Client: The target is a DUF309 domain-containing protein from Nitrososphaerota: MARYIVHLSNNGFSAKNAMDLLLKARDLIDDNTIIRDSRISSKYVEFDITTTVEKLDNFISKLSTILPVANTTEIVENVIEKENAIEYAKSLFNDERYWECHEALESIWKKESDNEKSLLQGIILTCAAFVHSQKDEVNICITMLGRSMEKLQDANGIYHTIDMDRFKKLILDIINMKNIKYFKI

The starting minibinder is: MIEELTDEEILKILRQEFFFLGYMPDEEGENHQFTPEEVREILEKVVGGPVPEEIIQRILRLANQ

Predicted structure:
């Protein structure tokens, strides 16, 4: 079994549609495929799928009856150099692919210590919070953003091209207004 | 469907999904003692249907070793 992230081109679905789309996609299953989750961004309806490589193409074809398939990414446990992993995570964050962003940062987080580990934990928690937002789980999102701010207490300045002062300000604004606005880093 | 997964695969799913509840994989998160209710809730959410009790109990035992 392998894990795939499948992105369908979104044409107006919002996070409020995530459960309905998940159920619709699960109704297409006629084998041992597992659809773990659905997540909605402005660009994509995202499905988190576990299946065999032999069955993947057939199931992608079935998903294409819902919306056009934009891309498919296999999730592999690769060793990636820190700078490359952070640049990749930044691009994913800016494309609202928050589950993959959190996964990329987790690949380097355990190797760090002290302030850098806490900073990465904070960014990872923000990604996880936005994953919940993409499923219309607003209260969980806000709670997790609070935990992110706890990890980011001592973070400041530029971290690998990311302005951490701006990052913290934007998260704090979301928490205070209880109004989730995705942003670029 | 879940019956076609190995215990190692199911345990990996359980731990990955538990992480999204805001627990980092550090000593506190890695030493978490699961309840049968947590295992069932997480696995049934992922599968989108009921999970046999025998699988719940087996995975619970493995997770809490």
């Amino acid at each position: 079994m392998a894990r795939y992230i499948v992105h369908l081109s979104n044409n107006g679905f919002s996070a409020k549609n995530a459960m309905d789309l998940l159920l619709k996609a699960r109704d297409l299953i006629d084998d041992n495929t597992i659809i773990r989750d659905s997540r909605i961004s402005s660009k994509y309806v995202e499905f988190d799928i576990t299946t065999t490589v032999e069955k993947l193409d057939n199931f992608i074809s079935k998903l294409s009856t819902i919306l056009p398939v934009a891309n498919t990414t296999e999730i592999v446990e690769n060793v990636i150099e820190k700078e490359n992993a952070i640049e990749y995570a930044k691009s994913l964050f800016n494309d609202e692919r928050y589950w993959e962003c959190h996964e990329a940062l987790e690949s380097i987080w355990k190797k760090e210590s002290d302030n850098e580990k806490s900073l990465l934990q904070g960014i990872i928690l923000t990604c996880a919070a936005f994953v919940h937002s993409q499923k219309d789980e607003v209260n969980i999102c806000i709670t997790m953003l609070g935990r992110s701010m706890e990890k980011l207490q001592d973070a400041n300045g530029i971290y690998h091209t990311i302005d951490m002062d701006r990052f913290k300000k934007l998260i704090l604004d979301i928490i205070n207004m209880k109004n989730i606005k995705y942003f670029k880093i | 469907m879940i019956e076609e997964l190995t215990d190692e695969e199911i345990l990996k799913i359980l731990r990955q999904e538990f992480f999204f509840l805001g627990y980092m994989p550090d000593e506190e998160g890695e030493n978490h003692q699961f309840t049968p209710e947590e295992v069932r809730e997480i696995l049934e959410k992922v599968v989108g249907g009921p999970v046999p009790e025998e699988i719940i109990q087996r995975i619970l035992r493995l997770a809490n070793q």

Consultant: Every structure and outcome here is a computed view of the interface, not a laboratory measurement.

Client: Binder Glu27, in helix 2, has no steady target contact. Does E27D sacrifice binding strength?

Consultant: No, predicted strength is preserved. Asp27 makes no steady contact either, so shortening the acid probably matters little.

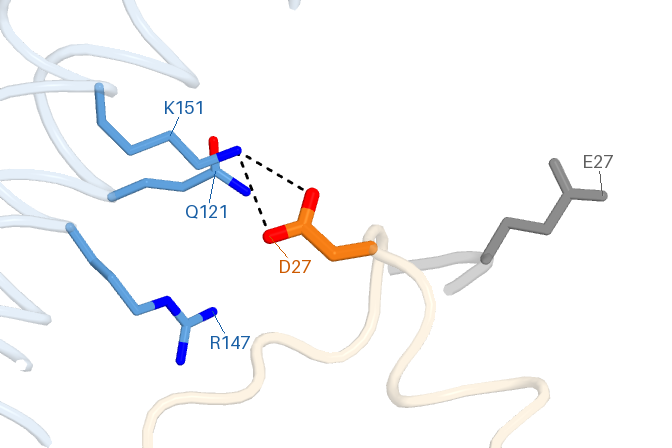
E27D near target Gln121, Arg147 and Lys151, with the old binder overlaid on the new pose: old side chain gray, new orange, target residues blue. These views use one predicted model apiece and draw its polar contacts as dashes; a bond that most other predictions lack is treated as absent in the text.

Client: Binder Phe20, in helix 1, nestles against target Trp99, His102, Ala128 and Val131, and its backbone hydrogen-bonds to His132. What does F20R do to the strength of the complex?

Consultant: It weakens the modelled complex greatly. Arg20 keeps the Trp99 contact and backbone bond and forms a salt bridge with target Asp37, but loses the other packing and lies near target Arg39 and Lys135. Lost nonpolar contact and charge repulsion probably outweigh the bridge.

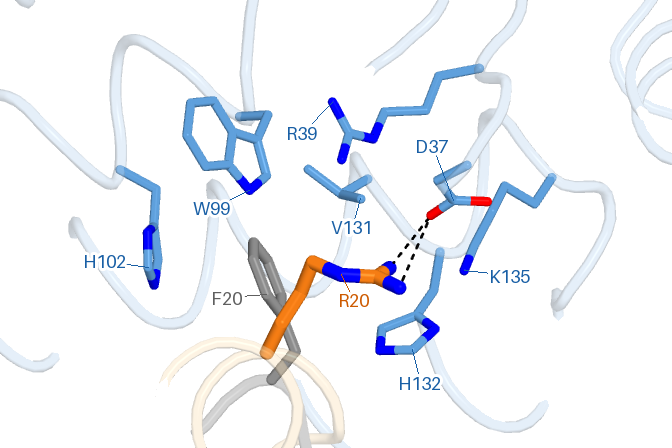
F20R with target Asp37, Arg39, Trp99, His102, Val131, His132 and Lys135.

Client: Binder Glu4, in the opening loop, touches and hydrogen-bonds to target Asn32. How would E4Y change engagement with the target?

Consultant: Predicted engagement is essentially unchanged. Tyr4 rests against Asn32 without the hydrogen bond, suggesting that bond is dispensable.

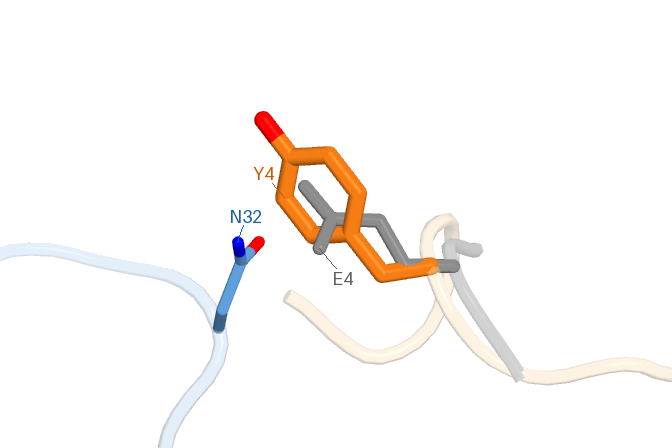
E4Y with target Asn32.

Client: Binder Glu9, in helix 1, lies against target Met1. Does E9S sacrifice strength?

Consultant: No, computed strength holds. Ser9 has no steady contact, while binder Leu5 leaves target Ile34 and binder Met24 leaves target Gln121. These contacts seem to contribute little.

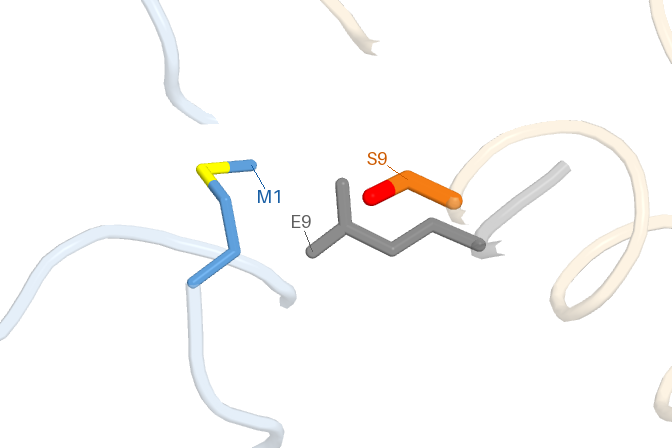
E9S with target Met1.

Client: Back at binder Glu4 and its bond to target Asn32, what does E4D do to the complex's strength?

Consultant: Nothing notable is predicted. The shorter Asp4 only grazes Asn32, again suggesting a tolerant position. Binder Glu17 also comes near the like-charged target Asp48.

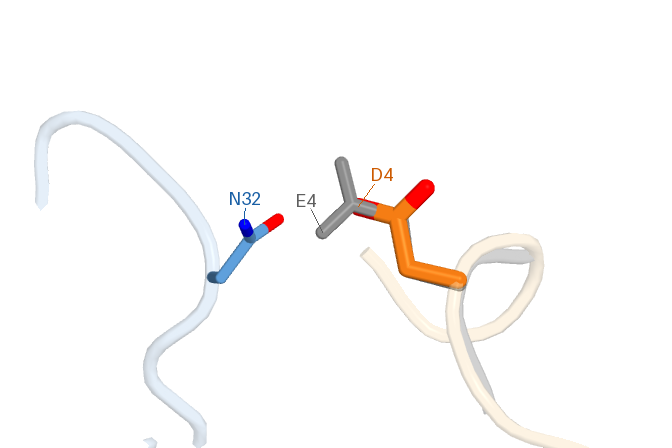
E4D with target Asn32.

Client: Binder Asp26, in helix 2, has no lasting target contact. How would D26E change engagement?

Consultant: It leaves modelled engagement about the same. Glu26 brushes target Trp109 and Lys110, probably too lightly to matter, and binder Glu4 loses its hydrogen bond to target Asn32.

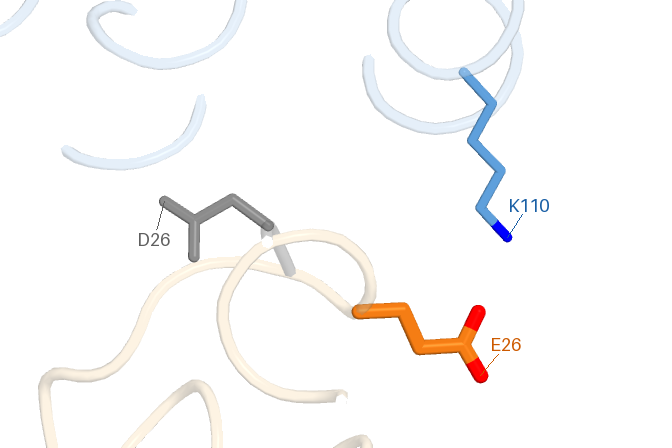
D26E with target Lys110, the old binder overlaid on the new pose.

Client: Binder Lys12, in helix 1, forms a salt bridge with target Glu77. Does K12N sacrifice strength?

Consultant: No, strength is expected to hold, although Asn12 has no steady contact. Surface salt bridges often add little because water competes for both charges, which may apply here.

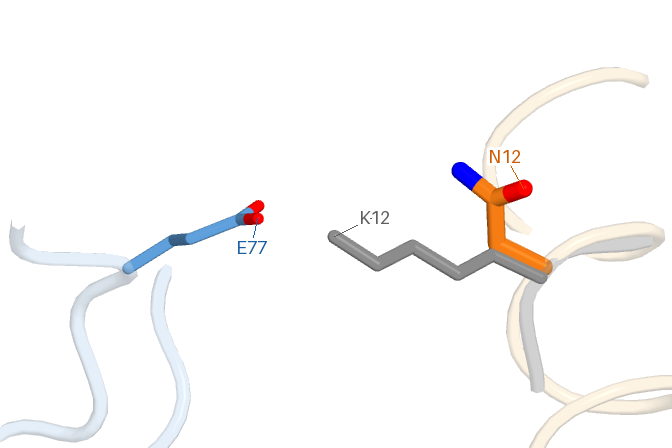
K12N with target Glu77.

Client: Binder Phe20 still occupies the target patch around Trp99 and His102. What does F20K do to the complex's strength?

Consultant: It plainly weakens the predicted complex. Lys20 bridges to target Asp37 but sits near Arg39 and Lys135, losing the ring's packing and the backbone bond. Binder Leu5 and Val46 also lose target Ile34 and Arg36, respectively. As with arginine, a flexible cation seems a poor substitute for the ring.

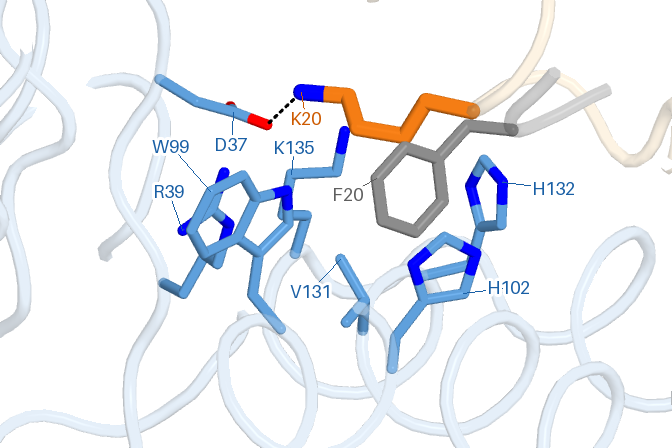
F20K with target Asp37, Arg39, Trp99, His102, Val131, His132 and Lys135.

Client: The binder's own Met1 touches target Asn32 and Ile34. How would M1Q change engagement?

Consultant: Computed engagement stays about level. Gln1 keeps both contacts and hydrogen-bonds to the backbone of target Thr33. A bond from a presumably mobile chain end may be worth little.

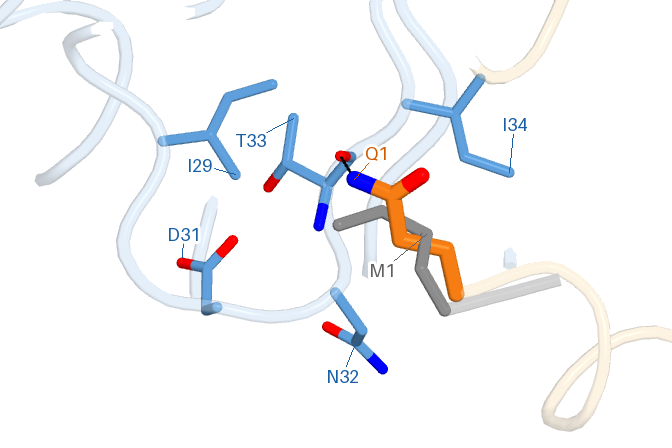
M1Q with target Ile29, Asp31, Asn32, Thr33 and Ile34.

Client: Does F20V, putting a small nonpolar group where binder Phe20 meets target Trp99, His102, Ala128 and Val131, sacrifice strength?

Consultant: Yes, predicted strength clearly falls. Val20 only skims those residues, His132 and Met144. Binder Asp26 gains target Trp109, but binder Glu4 and Glu9 lose their contacts, and binder Glu17 nears target Asp48. Valine is probably too small to fill the site.

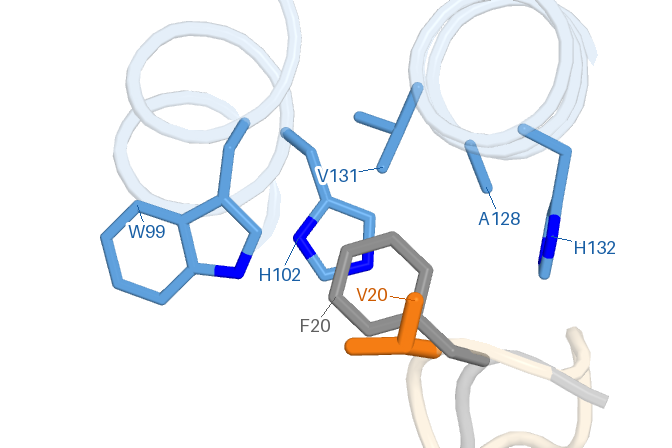
F20V with target Trp99, His102, Ala128, Val131 and His132.

Client: F20Y adds a hydroxyl to the binder ring in that same target patch. What does it do to the complex's strength?

Consultant: It plainly weakens the modelled complex. Tyr20 keeps most of the packing and the backbone bond, and hydrogen-bonds to target Trp99 and His102, but loses Val131. The hydroxyl may displace the ring or cost too much to strip of water. Together, these mutants suggest the site needs both bulk and nonpolar character.

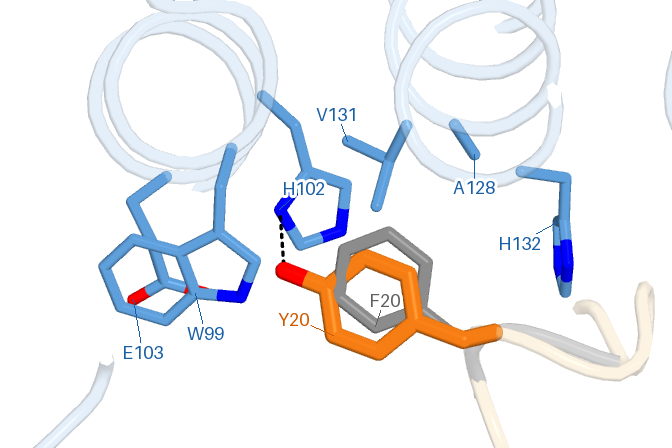
F20Y with target Trp99, His102, Glu103, Ala128, Val131 and His132.

Client: Binder Leu21, in helix 1, just brushes target Arg147. How would L21Q change engagement?

Consultant: It strengthens predicted engagement, and this mutant becomes the working design. Gln21 only grazes target Met144 and Arg147, so the contacts don't explain the gain. A polar amide may simply suit this lightly contacting position better.

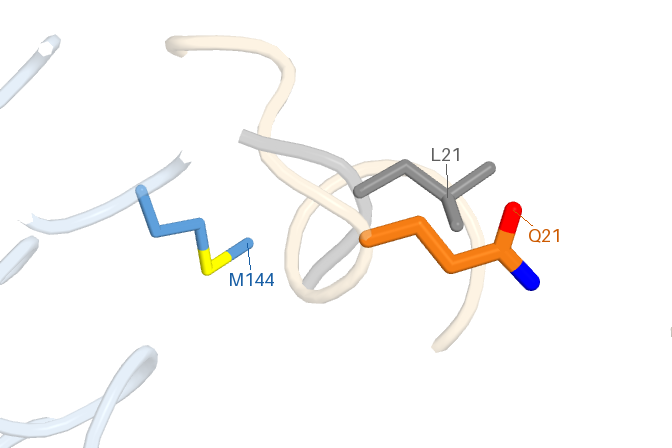
L21Q with target Met144.

Client: Binder Val47, in helix 3, lightly touches target Arg26 and Ile34. With L21Q in place, does V47P sacrifice strength?

Consultant: Yes, computed strength drops sharply. Pro47 grazes only Arg26. Binder Val46 loses target Arg36, binder Met24 loses target Gln121, and binder Lys45 moves away from target Lys135. Proline lacks a backbone amide hydrogen and restricts the chain, so it probably distorts this end of the helix.

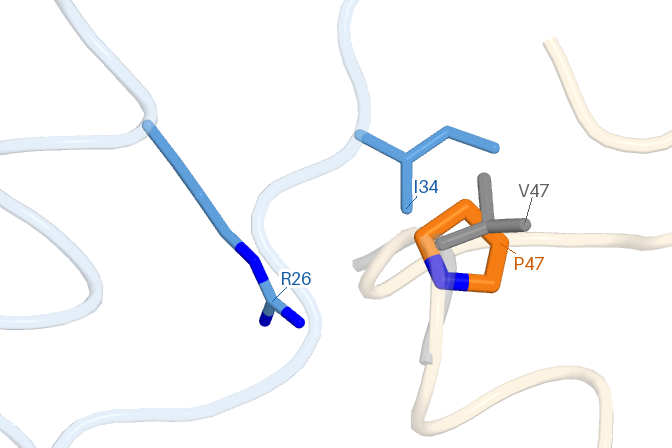
V47P with target Arg26 and Ile34.

Client: In the working design, binder Glu4 still hydrogen-bonds to target Asn32. What does E4T do to the complex's strength?

Consultant: Nothing notable in the prediction. Thr4 touches Asn32 without the bond. As with tyrosine and aspartate, the side chain's identity seems unimportant.

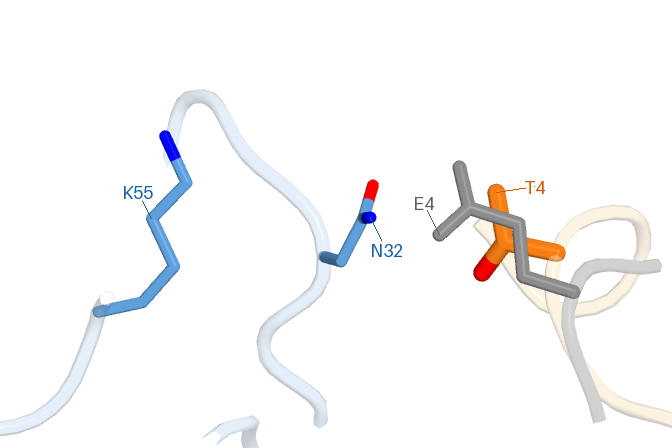
E4T with target Asn32 and Lys55.

Client: Binder Leu5, in the opening loop, contacts only target Met1 in the working design. How would L5F change engagement?

Consultant: It strengthens modelled engagement, and the mutation is kept. Phe5 lies against target Met1, Asn32 and Ile34, so the broader ring probably covers this partly nonpolar surface better. Binder Glu4 switches its hydrogen bond to the backbone of Asn32 and approaches the like-charged target Asp31.

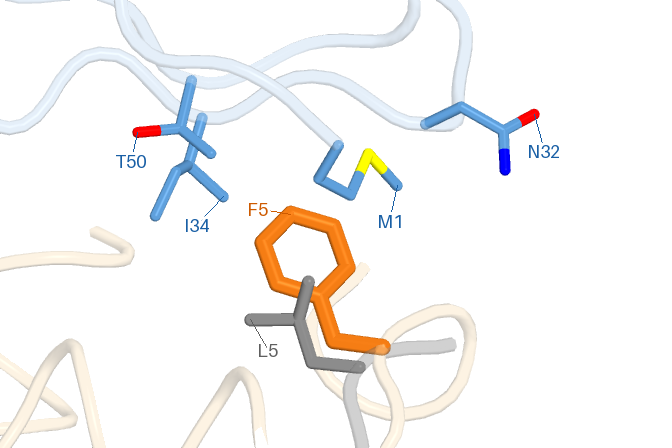
L5F with target Met1, Asn32, Ile34 and Thr50.

Client: Which design comes out best overall?

Consultant: L21Q+L5F, which is predicted to bind better than the start and has a confidently modelled interface: MIEEFTDEEILKILRQEFFFQGYMPDEEGENHQFTPEEVREILEKVVGGPVPEEIIQRILRLANQ

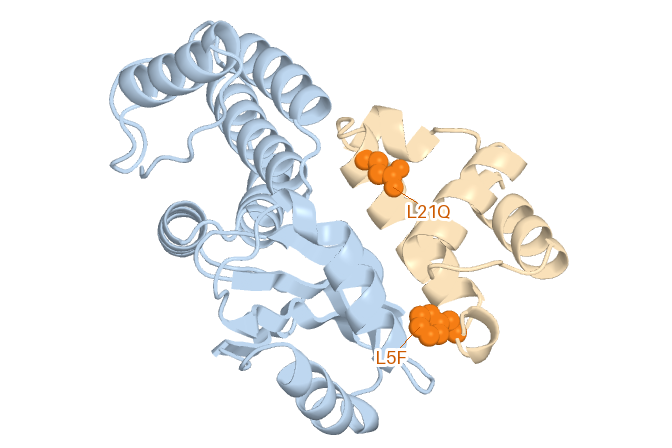
The final complex, target pale blue and binder pale orange, with the side chains changed by L21Q+L5F as orange spheres.

Client: What does this target want from a binder?

Consultant: The predictions favor phenylalanine at binder position 20, against target Trp99, His102, Ala128 and Val131, and another at position 5, over target Met1, Asn32 and Ile34. They also prefer glutamine to leucine at position 21, for uncertain reasons.

In the final model, target Arg36 is a hub for binder Ile13, Gln16, Glu17 and Val46, with Glu17 forming salt bridges to both it and target Arg3. Binder Pro25 and Asp26 lie against target Trp109. The binder's backbone hydrogen-bonds to target Arg147 at Gly22, and to target Arg26 at Lys45 and Val46. Apart from Asp26, these binder residues are not mutated, so their importance is inferred from structure alone.

Binder positions 1, 4, 9, 12, 26 and 27 tolerate the substitutions tried. The predictions argue against proline at position 47, and against a positive charge, a small side chain or a ring hydroxyl at position 20, even when it brings a new salt bridge or hydrogen bond.